The site on the lysine/arginine/ornithine-binding periplasmic protein posed a problem of mixed chemistry. Its strands, loops and helix presented backbone groups, hydroxyls and charges beside nonpolar side chains, so a binder had to cover hydrophobic surface while compensating polar groups for the water they lost. The binder was a nanobody (VHH), and both chains were numbered sequentially, without an antibody numbering scheme. All structures and binding outcomes were predictions, with no experimental measurements behind them.

Target sequence: MKIAKILIAAAALAIGTGAAQAEIKKVRIGTEGAYPPFNSVDTTGKLIGFDIDIANALCEKMKVECTFVAQDWDGIIPALLAKKYDAIVASMSITDERKEKVDFTIPYYLTPGNFMAPKDTKITEITPEALKGKVVGAQSSTTSATYLEDKYKGTEAKLYPTQDEANADLAAGRLDAVLVDKFVGYEWLEKTDAGKCCKFVGPDLKDVNPQGTGIAVRKEDTELREMLNKAIKEIQADGTYQKINAKYFPFPIN

Starting nanobody: QVQLQESGGGLVQPGGSLTLSCAASGYTFDDGVSGWFRQAPGKENEGVAAIIISTGRTTYADSVKGRFTISRDNAKDTVYLRMNSLKPEDTAIYYCASSEVVYTGVDDEWYWGQGTQVTVSS

A model of the two together, with the target as the first chain:
């Protein structure tokens, strides 16, 4: 091995506290890794983002060891149910439909939906009638996709496995618009060269994500959910959440 | 023990192509990342390309994006780096690397190959 690593520091987890009772000590976390700035990867393939920082802060408060698994979005809930991991921290909107299969924590942030379109678009209104006949993209299995299919039945909905693929087609001129969570759209439009093509159109759509974004756990894992809820409240109260939020956004998102 | 064996390096003219291979033997991990790093003379090691094993998603350094392609043969536990439009600044020792996890914030958990030299020169 020729590579001197600068990366240091043996993982000296302060474990071994010998709790006499069966406490949760390890939590495996599923996330997508394709949803910047919430969960994405760096050039070495390692996970980064707001969701990763939040998850680590929660794990620190709970005094548990956390590990992460990347999982494609379309399979992310099935893999939780199959016990591939114990919690989903992936910017997942809380919905009644999802609650039929999993439990959620309290929300850790709130986001509206919004449409993106090319800067030279003729779209000025985003009513269902105004978008009739348009080709509109969204990531499959998201609240944006459901909202588009339920409220914009006159559009040609084109669904993509990842948000990046929908964005790429918008930039290439293959879509008239994309419906996305506002803060993900903001990151793409403001922080990427590809996003310079494009802008938000129309007002925020609060009804896309009315219950906010939460952490999903299996329904039987009540203790883990309660530990996570307590940790969310703790980081919101002690300034940790604000510090993480400021790293990614110049405004509060909780 | 996990062992990684690179092959396919060599001397090539500017604008040429090479494909590097990295064969894994021993135990491999389904939830980790495989990738390529390089170290040019007098420079620090840098990540070049990576593939997340569980999803197949790829990432690239800006300096190689559009010219290099990482891929994985699911049946053979082999990772490839196809390098096109090679430039003199691509000259480096290329290391295959694998990690058991996609994130830890802990010390170096990478398994490394021994490296293969790529030289781009007239």
């Amino acid at each position: 091995m020729k590579i001197a690593k600068i990366l240091i520091a043996a993982a000296a987890l302060a474990i071994g506290t010998g709790a006499a009772q069966a406490e949760i000590k390890k939590v495996r976390i599923g996330t997508e890794g394709a949803y910047p700035p919430f969960n994405s990867v760096d050039t070495t393939g390692k996970l980064i983002g707001f969701d990763i920082d939040i998850a680590n802060a929660l794990c620190e408060k709970m005094k548990v060891e956390c590990t992460f698994v990347a999982q494609d979005w379309d399979g992310i809930i099935p893999a939780l149910l199959a016990k591939k991991y114990d919690a989903i921290v992936a910017s997942m909107s809380i919905t009644d439909e999802r609650k039929e299969k999993v439990d959620f924590t309290i929300p850790y942030y709130l986001t509206p939906g919004n449409f993106m379109a090319p800067k030279d678009t003729k779209i000025t209104e985003i009513t269902p009638e105004a978008l009739k006949g348009k080709v509109v993209g969204a990531q499959s299995s998201t609240t944006s996709a459901t909202y588009l299919e339920d409220k914009y039945k006159g559009t040609e909905a084109k669904l993509y496995p990842t948000q990046d693929e929908a964005n790429a087609d918008l930039a290439a001129g293959r879509l008239d618009a994309v419906l996305v969570d506002k803060f993900v759209g903001y990151e793409w439009l403001e922080k990427t060269d590809a996003g310079k093509c494009c802008k938000f159109v129309g007002p925020d759509l609060k009804d896309v994500n009315p219950q906010g974004t939460g952490i999903a756990v299996r329904k039987e894992d009540t203790e883990l959910r309660e530990m996570l809820n307590k940790a969310i409240k703790e980081i919101q109260a002690d300034g940790t959440y604000q510090k993480i939020n400021a790293k990614y956004f110049p405004f509060p998102i909780n | 023990q996990v062992q990684l064996q690179e092959s396919g390096g060599g001397l090539v003219q500017p604008g040429g192509s090479l494909t590097l291979s990295c064969a894994a033997s021993g135990y491999t991990f389904d939830d980790g990342v495989s990738g390529w790093f390089r170290q040019a003379p007098g420079k620090e090691n840098e990540g070049v390309a990576a593939i997340i094993i569980s999803t197949g998603r790829t990432t690239y350094a800006d300096s190689v994006k559009g010219r290099f392609t990482i891929s994985r043969d699911n049946a053979k536990d082999t990772v490839y780096l196809r390098m096109n439009s090679l430039k003199p600044e691509d000259t480096a020792i290329y290391y295959c690397a694998s990690s058991e996890v996609v994130y830890t914030g802990v010390d170096d958990e990478w398994y490394w190959g021994q490296g293969t030299q790529v030289t781009v020169s007239s």

Each mutant was made from, and compared with, the baseline, meaning the best design up to that point.

The first mutant carried V33R in CDR1, where valine had rested against target G45. According to the prediction, it bound far better than the starting design, and it became the baseline. The arginine lay along target G45 and K46 and hydrogen-bonded to both the backbone and the side chain of target T44, probably reaching partners unavailable to valine. Elsewhere, binder Y103 gained contacts with target K46 and F68, while binder S99 and W110 lost theirs with K46.

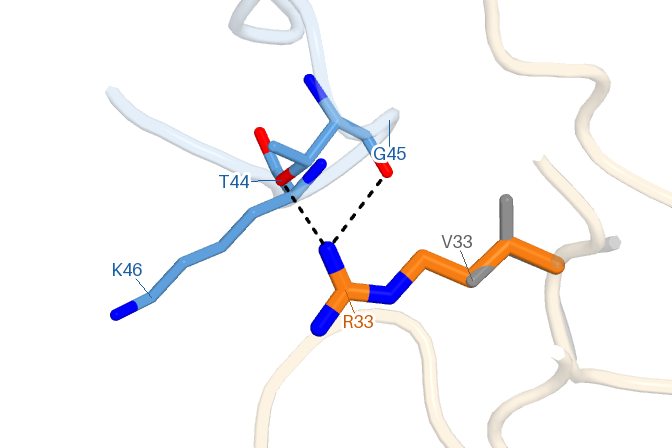
V33R beside target T44, G45 and K46, with the old side chain in gray, the new one in orange and target residues in blue. Here and below, any dashes link polar atoms that lie close in one sampled model; the text counts only contacts that most of the models share.

V102A shortened a CDR3 residue that had touched target L47 and F68 and shared a backbone hydrogen bond with L47. Predicted affinity was compromised, and valine was retained. Alanine kept only the packing against target L47, suggesting that valine's extra methyl groups both covered the nonpolar patch and held the backbone in position.

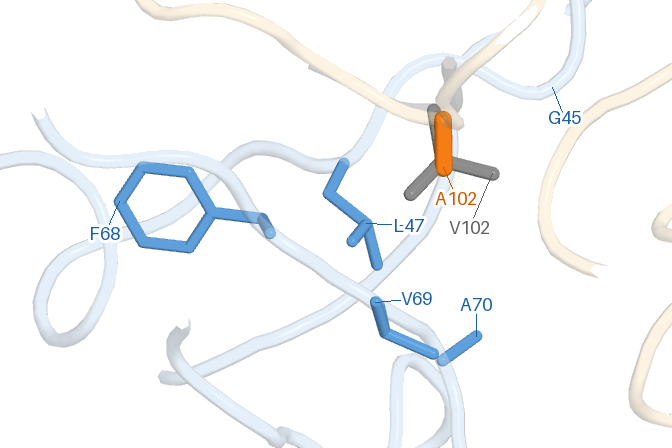
V102A near target L47, F68 and V69.

Y103L replaced a CDR3 tyrosine that had contacted target K46, I52 and F68, hydrogen-bonded to N56 and paired its backbone with that of F68. The modeled complex suggested much looser binding, so the baseline stood. Leucine touched only target T67, and binder V102 lost its hydrogen bond to target L47 and its contact with F68. Binder T104 took over contacts with target I52 and N56, but apparently could not replace the aromatic ring.

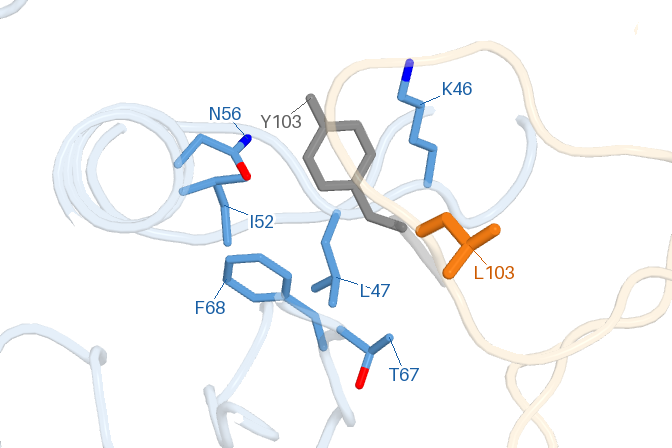
Y103L with target K46, I52, N56, T67 and F68.

The next mutant combined T55V in CDR2, where threonine had lain against target A70, Q71 and D72, with V101T in CDR3, where valine had made no persistent contact. The computed hold on the target was tighter, and both substitutions were carried forward. Binder V55 kept the same neighbors, T101 remained unengaged, and Y103 lost its backbone hydrogen bond to target F68. These contacts did not explain the gain, and neither substitution was tested alone.

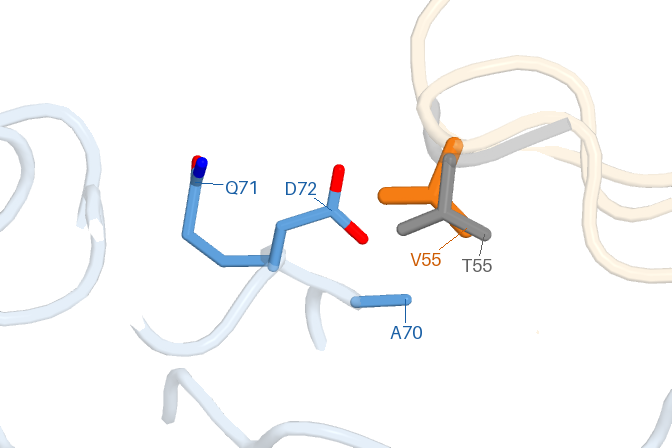
T55V beside target A70, Q71 and D72.

I52P altered a CDR2 residue that had touched target A70, and the accompanying V102L enlarged the valine lying against target L47 and F68. This mutant was predicted to bind far worse than the baseline and was discarded. It could not be placed reliably on the target. Proline may have distorted CDR2, or leucine may have crowded its patch, but their effects could not be separated.

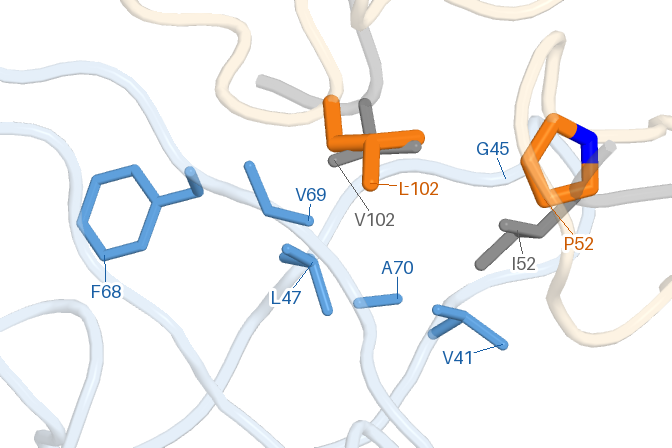
I52P and V102L with target V41, L47, F68 and A70.

V55F and R57T were made together in CDR2. The valine had contacted target A70, Q71 and D72; the arginine had lain over target G33 and A34, hydrogen-bonded to the E32 backbone and formed a salt bridge with D72. Predicted affinity was severely compromised, and neither substitution was kept. No dependable binding geometry emerged. Threonine lacked arginine's charge and reach, and phenylalanine added bulk, so either could have been responsible.

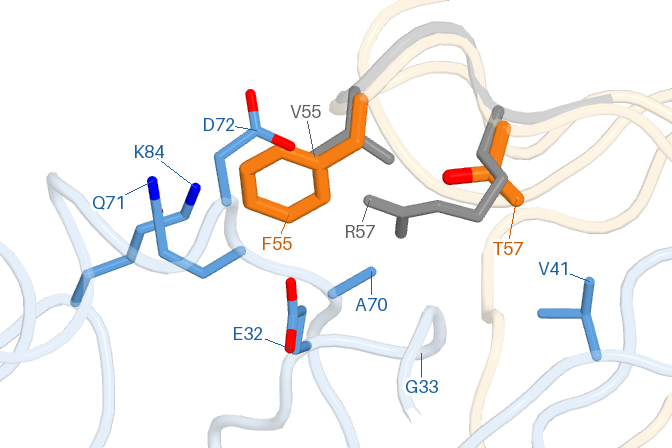
V55F and R57T, laid onto the earlier design's pose, with target E32, G33, A70, Q71 and D72.

D31Y exchanged a CDR1 aspartate that had touched target V69. The modeled complex suggested essentially unchanged binding, and the baseline kept aspartate. Tyrosine likewise touched only target V69, so the larger ring seemed to find nothing further to engage.

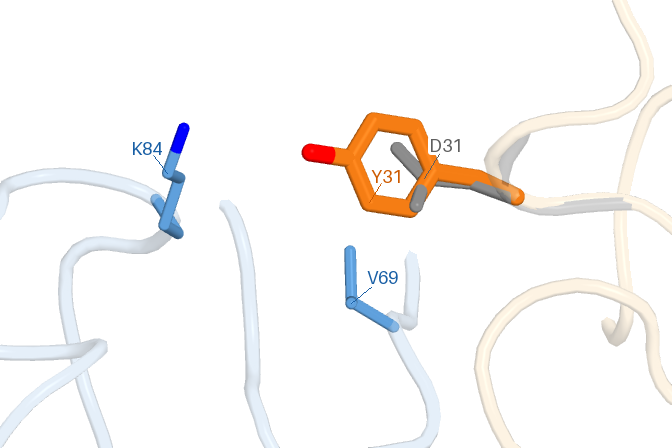
D31Y near target V69 and K84.

S54T changed a CDR2 serine that had hydrogen-bonded to the backbone of target A70, and G105K changed a CDR3 glycine with no lasting contact. Together they tightened the predicted hold, and both entered the baseline. Binder T54 only grazed target A70, whereas K105 settled against the helical target residue N56. This added contact may have outweighed the lost hydrogen bond, although neither substitution was isolated.

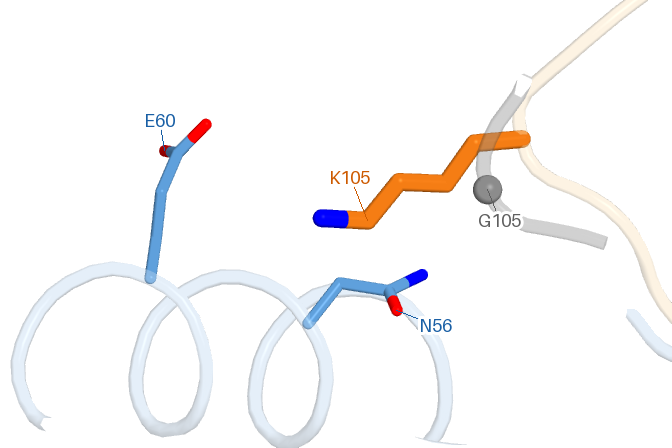
G105K beside target N56 and E60.

A50S introduced a hydroxyl where a CDR2 alanine had met target T44, while R57N replaced the arginine spanning target E32, G33, A34 and D72. According to the prediction, the double mutant bound far worse, and it was set aside. Its placement was too uncertain to assign contacts. Loss of arginine's charge and length was a plausible cause, shared with the R57T mutant, but the serine could also have contributed.

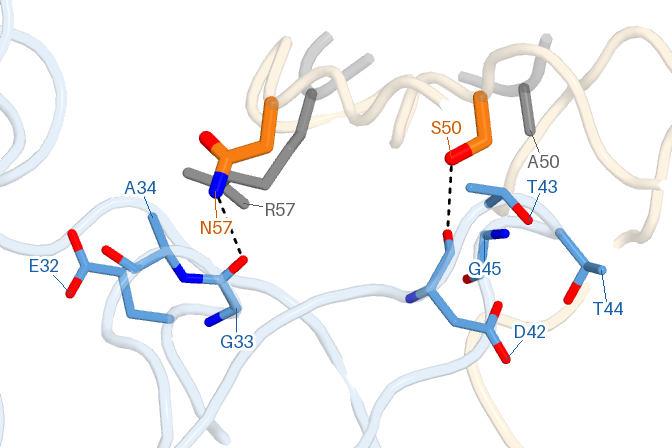
A50S and R57N with target E32, G33, A34 and T44.

Y103L was then made in the current baseline, where tyrosine had contacted target K46, L47, I52, N56 and F68 and hydrogen-bonded to N56. Computed affinity fell sharply, and tyrosine stayed. Leucine retained only target K46 and F68, and binder T104 lost a backbone hydrogen bond to target K46. In both backgrounds, an aliphatic side chain seemed unable to bridge the target's strands and helix as the hydroxyl-bearing ring did.

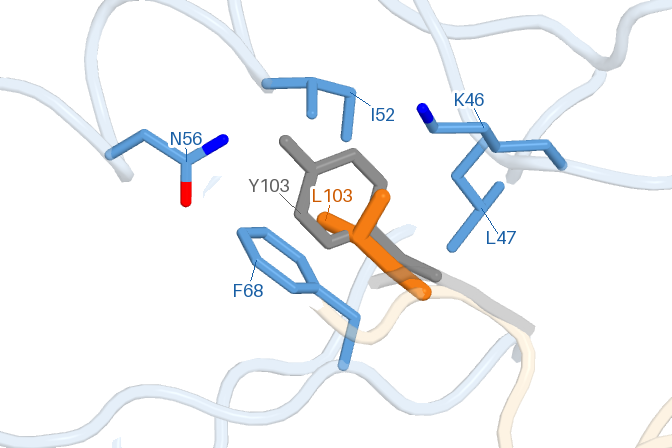
Y103L with target K46, L47, I52, N56 and F68.

A50Y, made alone, replaced the alanine facing target T44. The model pointed to much looser binding, and the substitution was dropped. Tyrosine touched target T43 and T44, but binder F37 lost target T44 and binder I52 lost target A70. Binder T59 traded its hydrogen bond to the target D42 backbone for bonds to T43 and G45. The ring probably displaced its neighbors, at a cost that the new contacts did not repay.

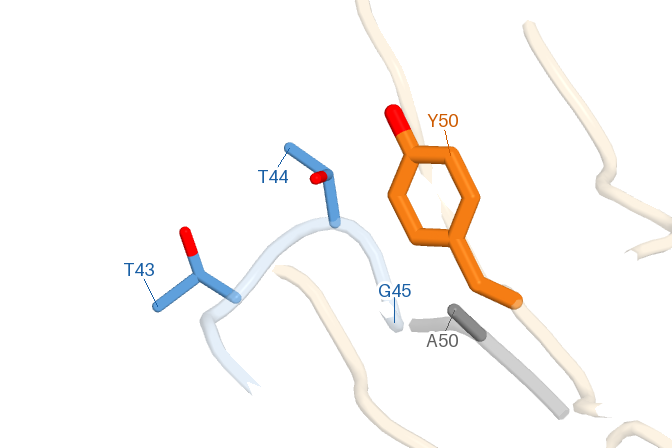
A50Y beside target T43, T44 and G45.

R33K preserved the charge of the arginine that had hydrogen-bonded to target T44 and lain along G45 and K46. The predicted hold became far looser, so arginine remained. Lysine touched only target G45 and made no hydrogen bonds to T44. The benefit at this position therefore appeared to come from the guanidinium group, with its planar array of donors, more than from charge alone.

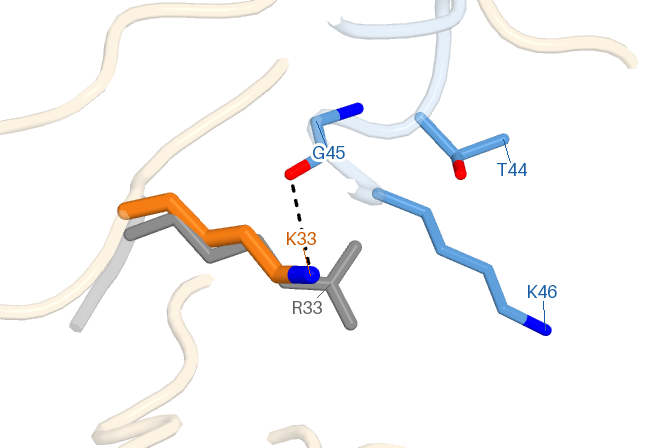
R33K beside target T44, G45 and K46.

R57L and T59V made two CDR2 positions nonpolar. The arginine had engaged target E32, G33, A34 and D72, and the threonine had touched target V41, D42 and T43 while hydrogen-bonding to the D42 backbone. Predicted affinity was reduced, and the baseline was unchanged. Leucine contacted target G33 and V41, and valine kept target V41 and T43. The salt bridge and hydrogen bonds at these positions were gone, and packing apparently did not compensate.

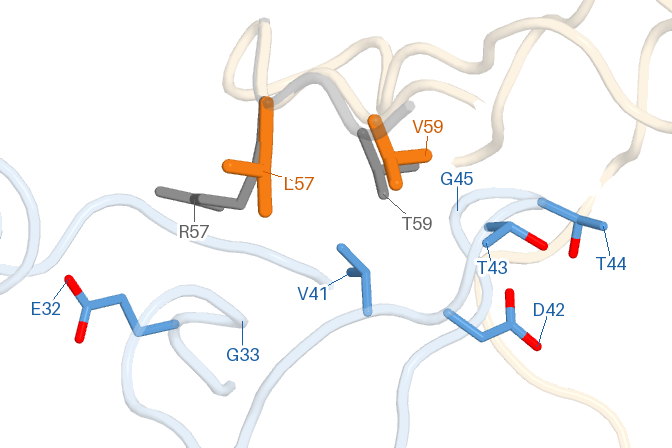
R57L and T59V with target E32, G33, V41, D42 and T43.

A50L enlarged the alanine against target T44, and T54S restored serine where threonine had grazed target A70. The modeled complex suggested looser binding, and neither was adopted. Serine regained its hydrogen bond to the target A70 backbone, and leucine still met T44. However, binder T59 lost its hydrogen bond to target D42, binder R57 left target G33, and binder I52 shifted from target A70 to V41. The resemblance to A50Y suggested crowding, though a cost from T54S could not be excluded.

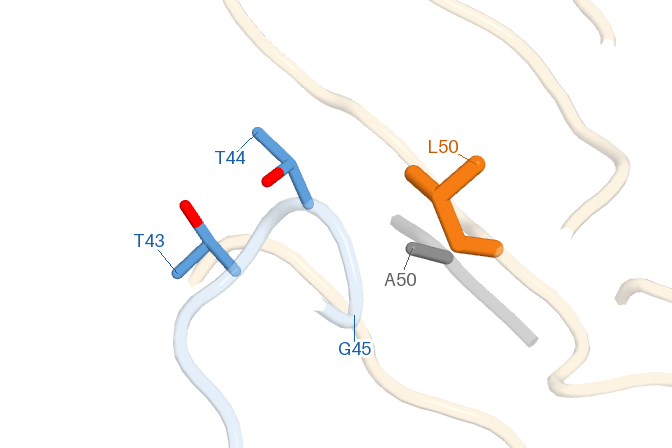
A50L beside target T43, T44 and G45.

The best design overall carried V33R, S54T, T55V, V101T and G105K. It was predicted to bind far better than the starting nanobody, with a confidently modeled interface.

Final nanobody: QVQLQESGGGLVQPGGSLTLSCAASGYTFDDGRSGWFRQAPGKENEGVAAIIITVGRTTYADSVKGRFTISRDNAKDTVYLRMNSLKPEDTAIYYCASSETVYTKVDDEWYWGQGTQVTVSS

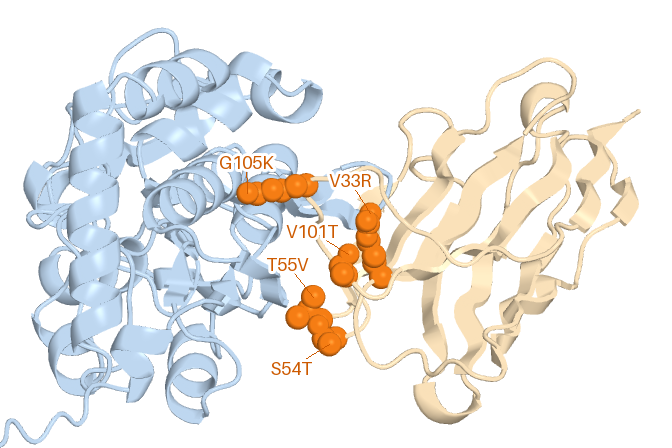
The final complex, with the target in pale blue, the binder in pale orange and side chains that differ from the start as orange spheres.

The predictions favored arginine at binder position 33 to hydrogen-bond with target T44, valine at 102 to cover target L47 and F68, and tyrosine at 103 to reach from that patch to target N56. They also favored a small residue at binder position 50. Evidence from paired substitutions, which was less direct, supported binder R57 for the salt bridge to target D72, binder T59 for the target D42 backbone, and the binder combinations V55 with T101 and T54 with K105. Binder position 31 tolerated aspartate or tyrosine. The models disfavored lysine at 33, bulk at 50, alanine at 102 and leucine at 103, as well as every mutant lacking R57 and the pairing of I52P with V102L.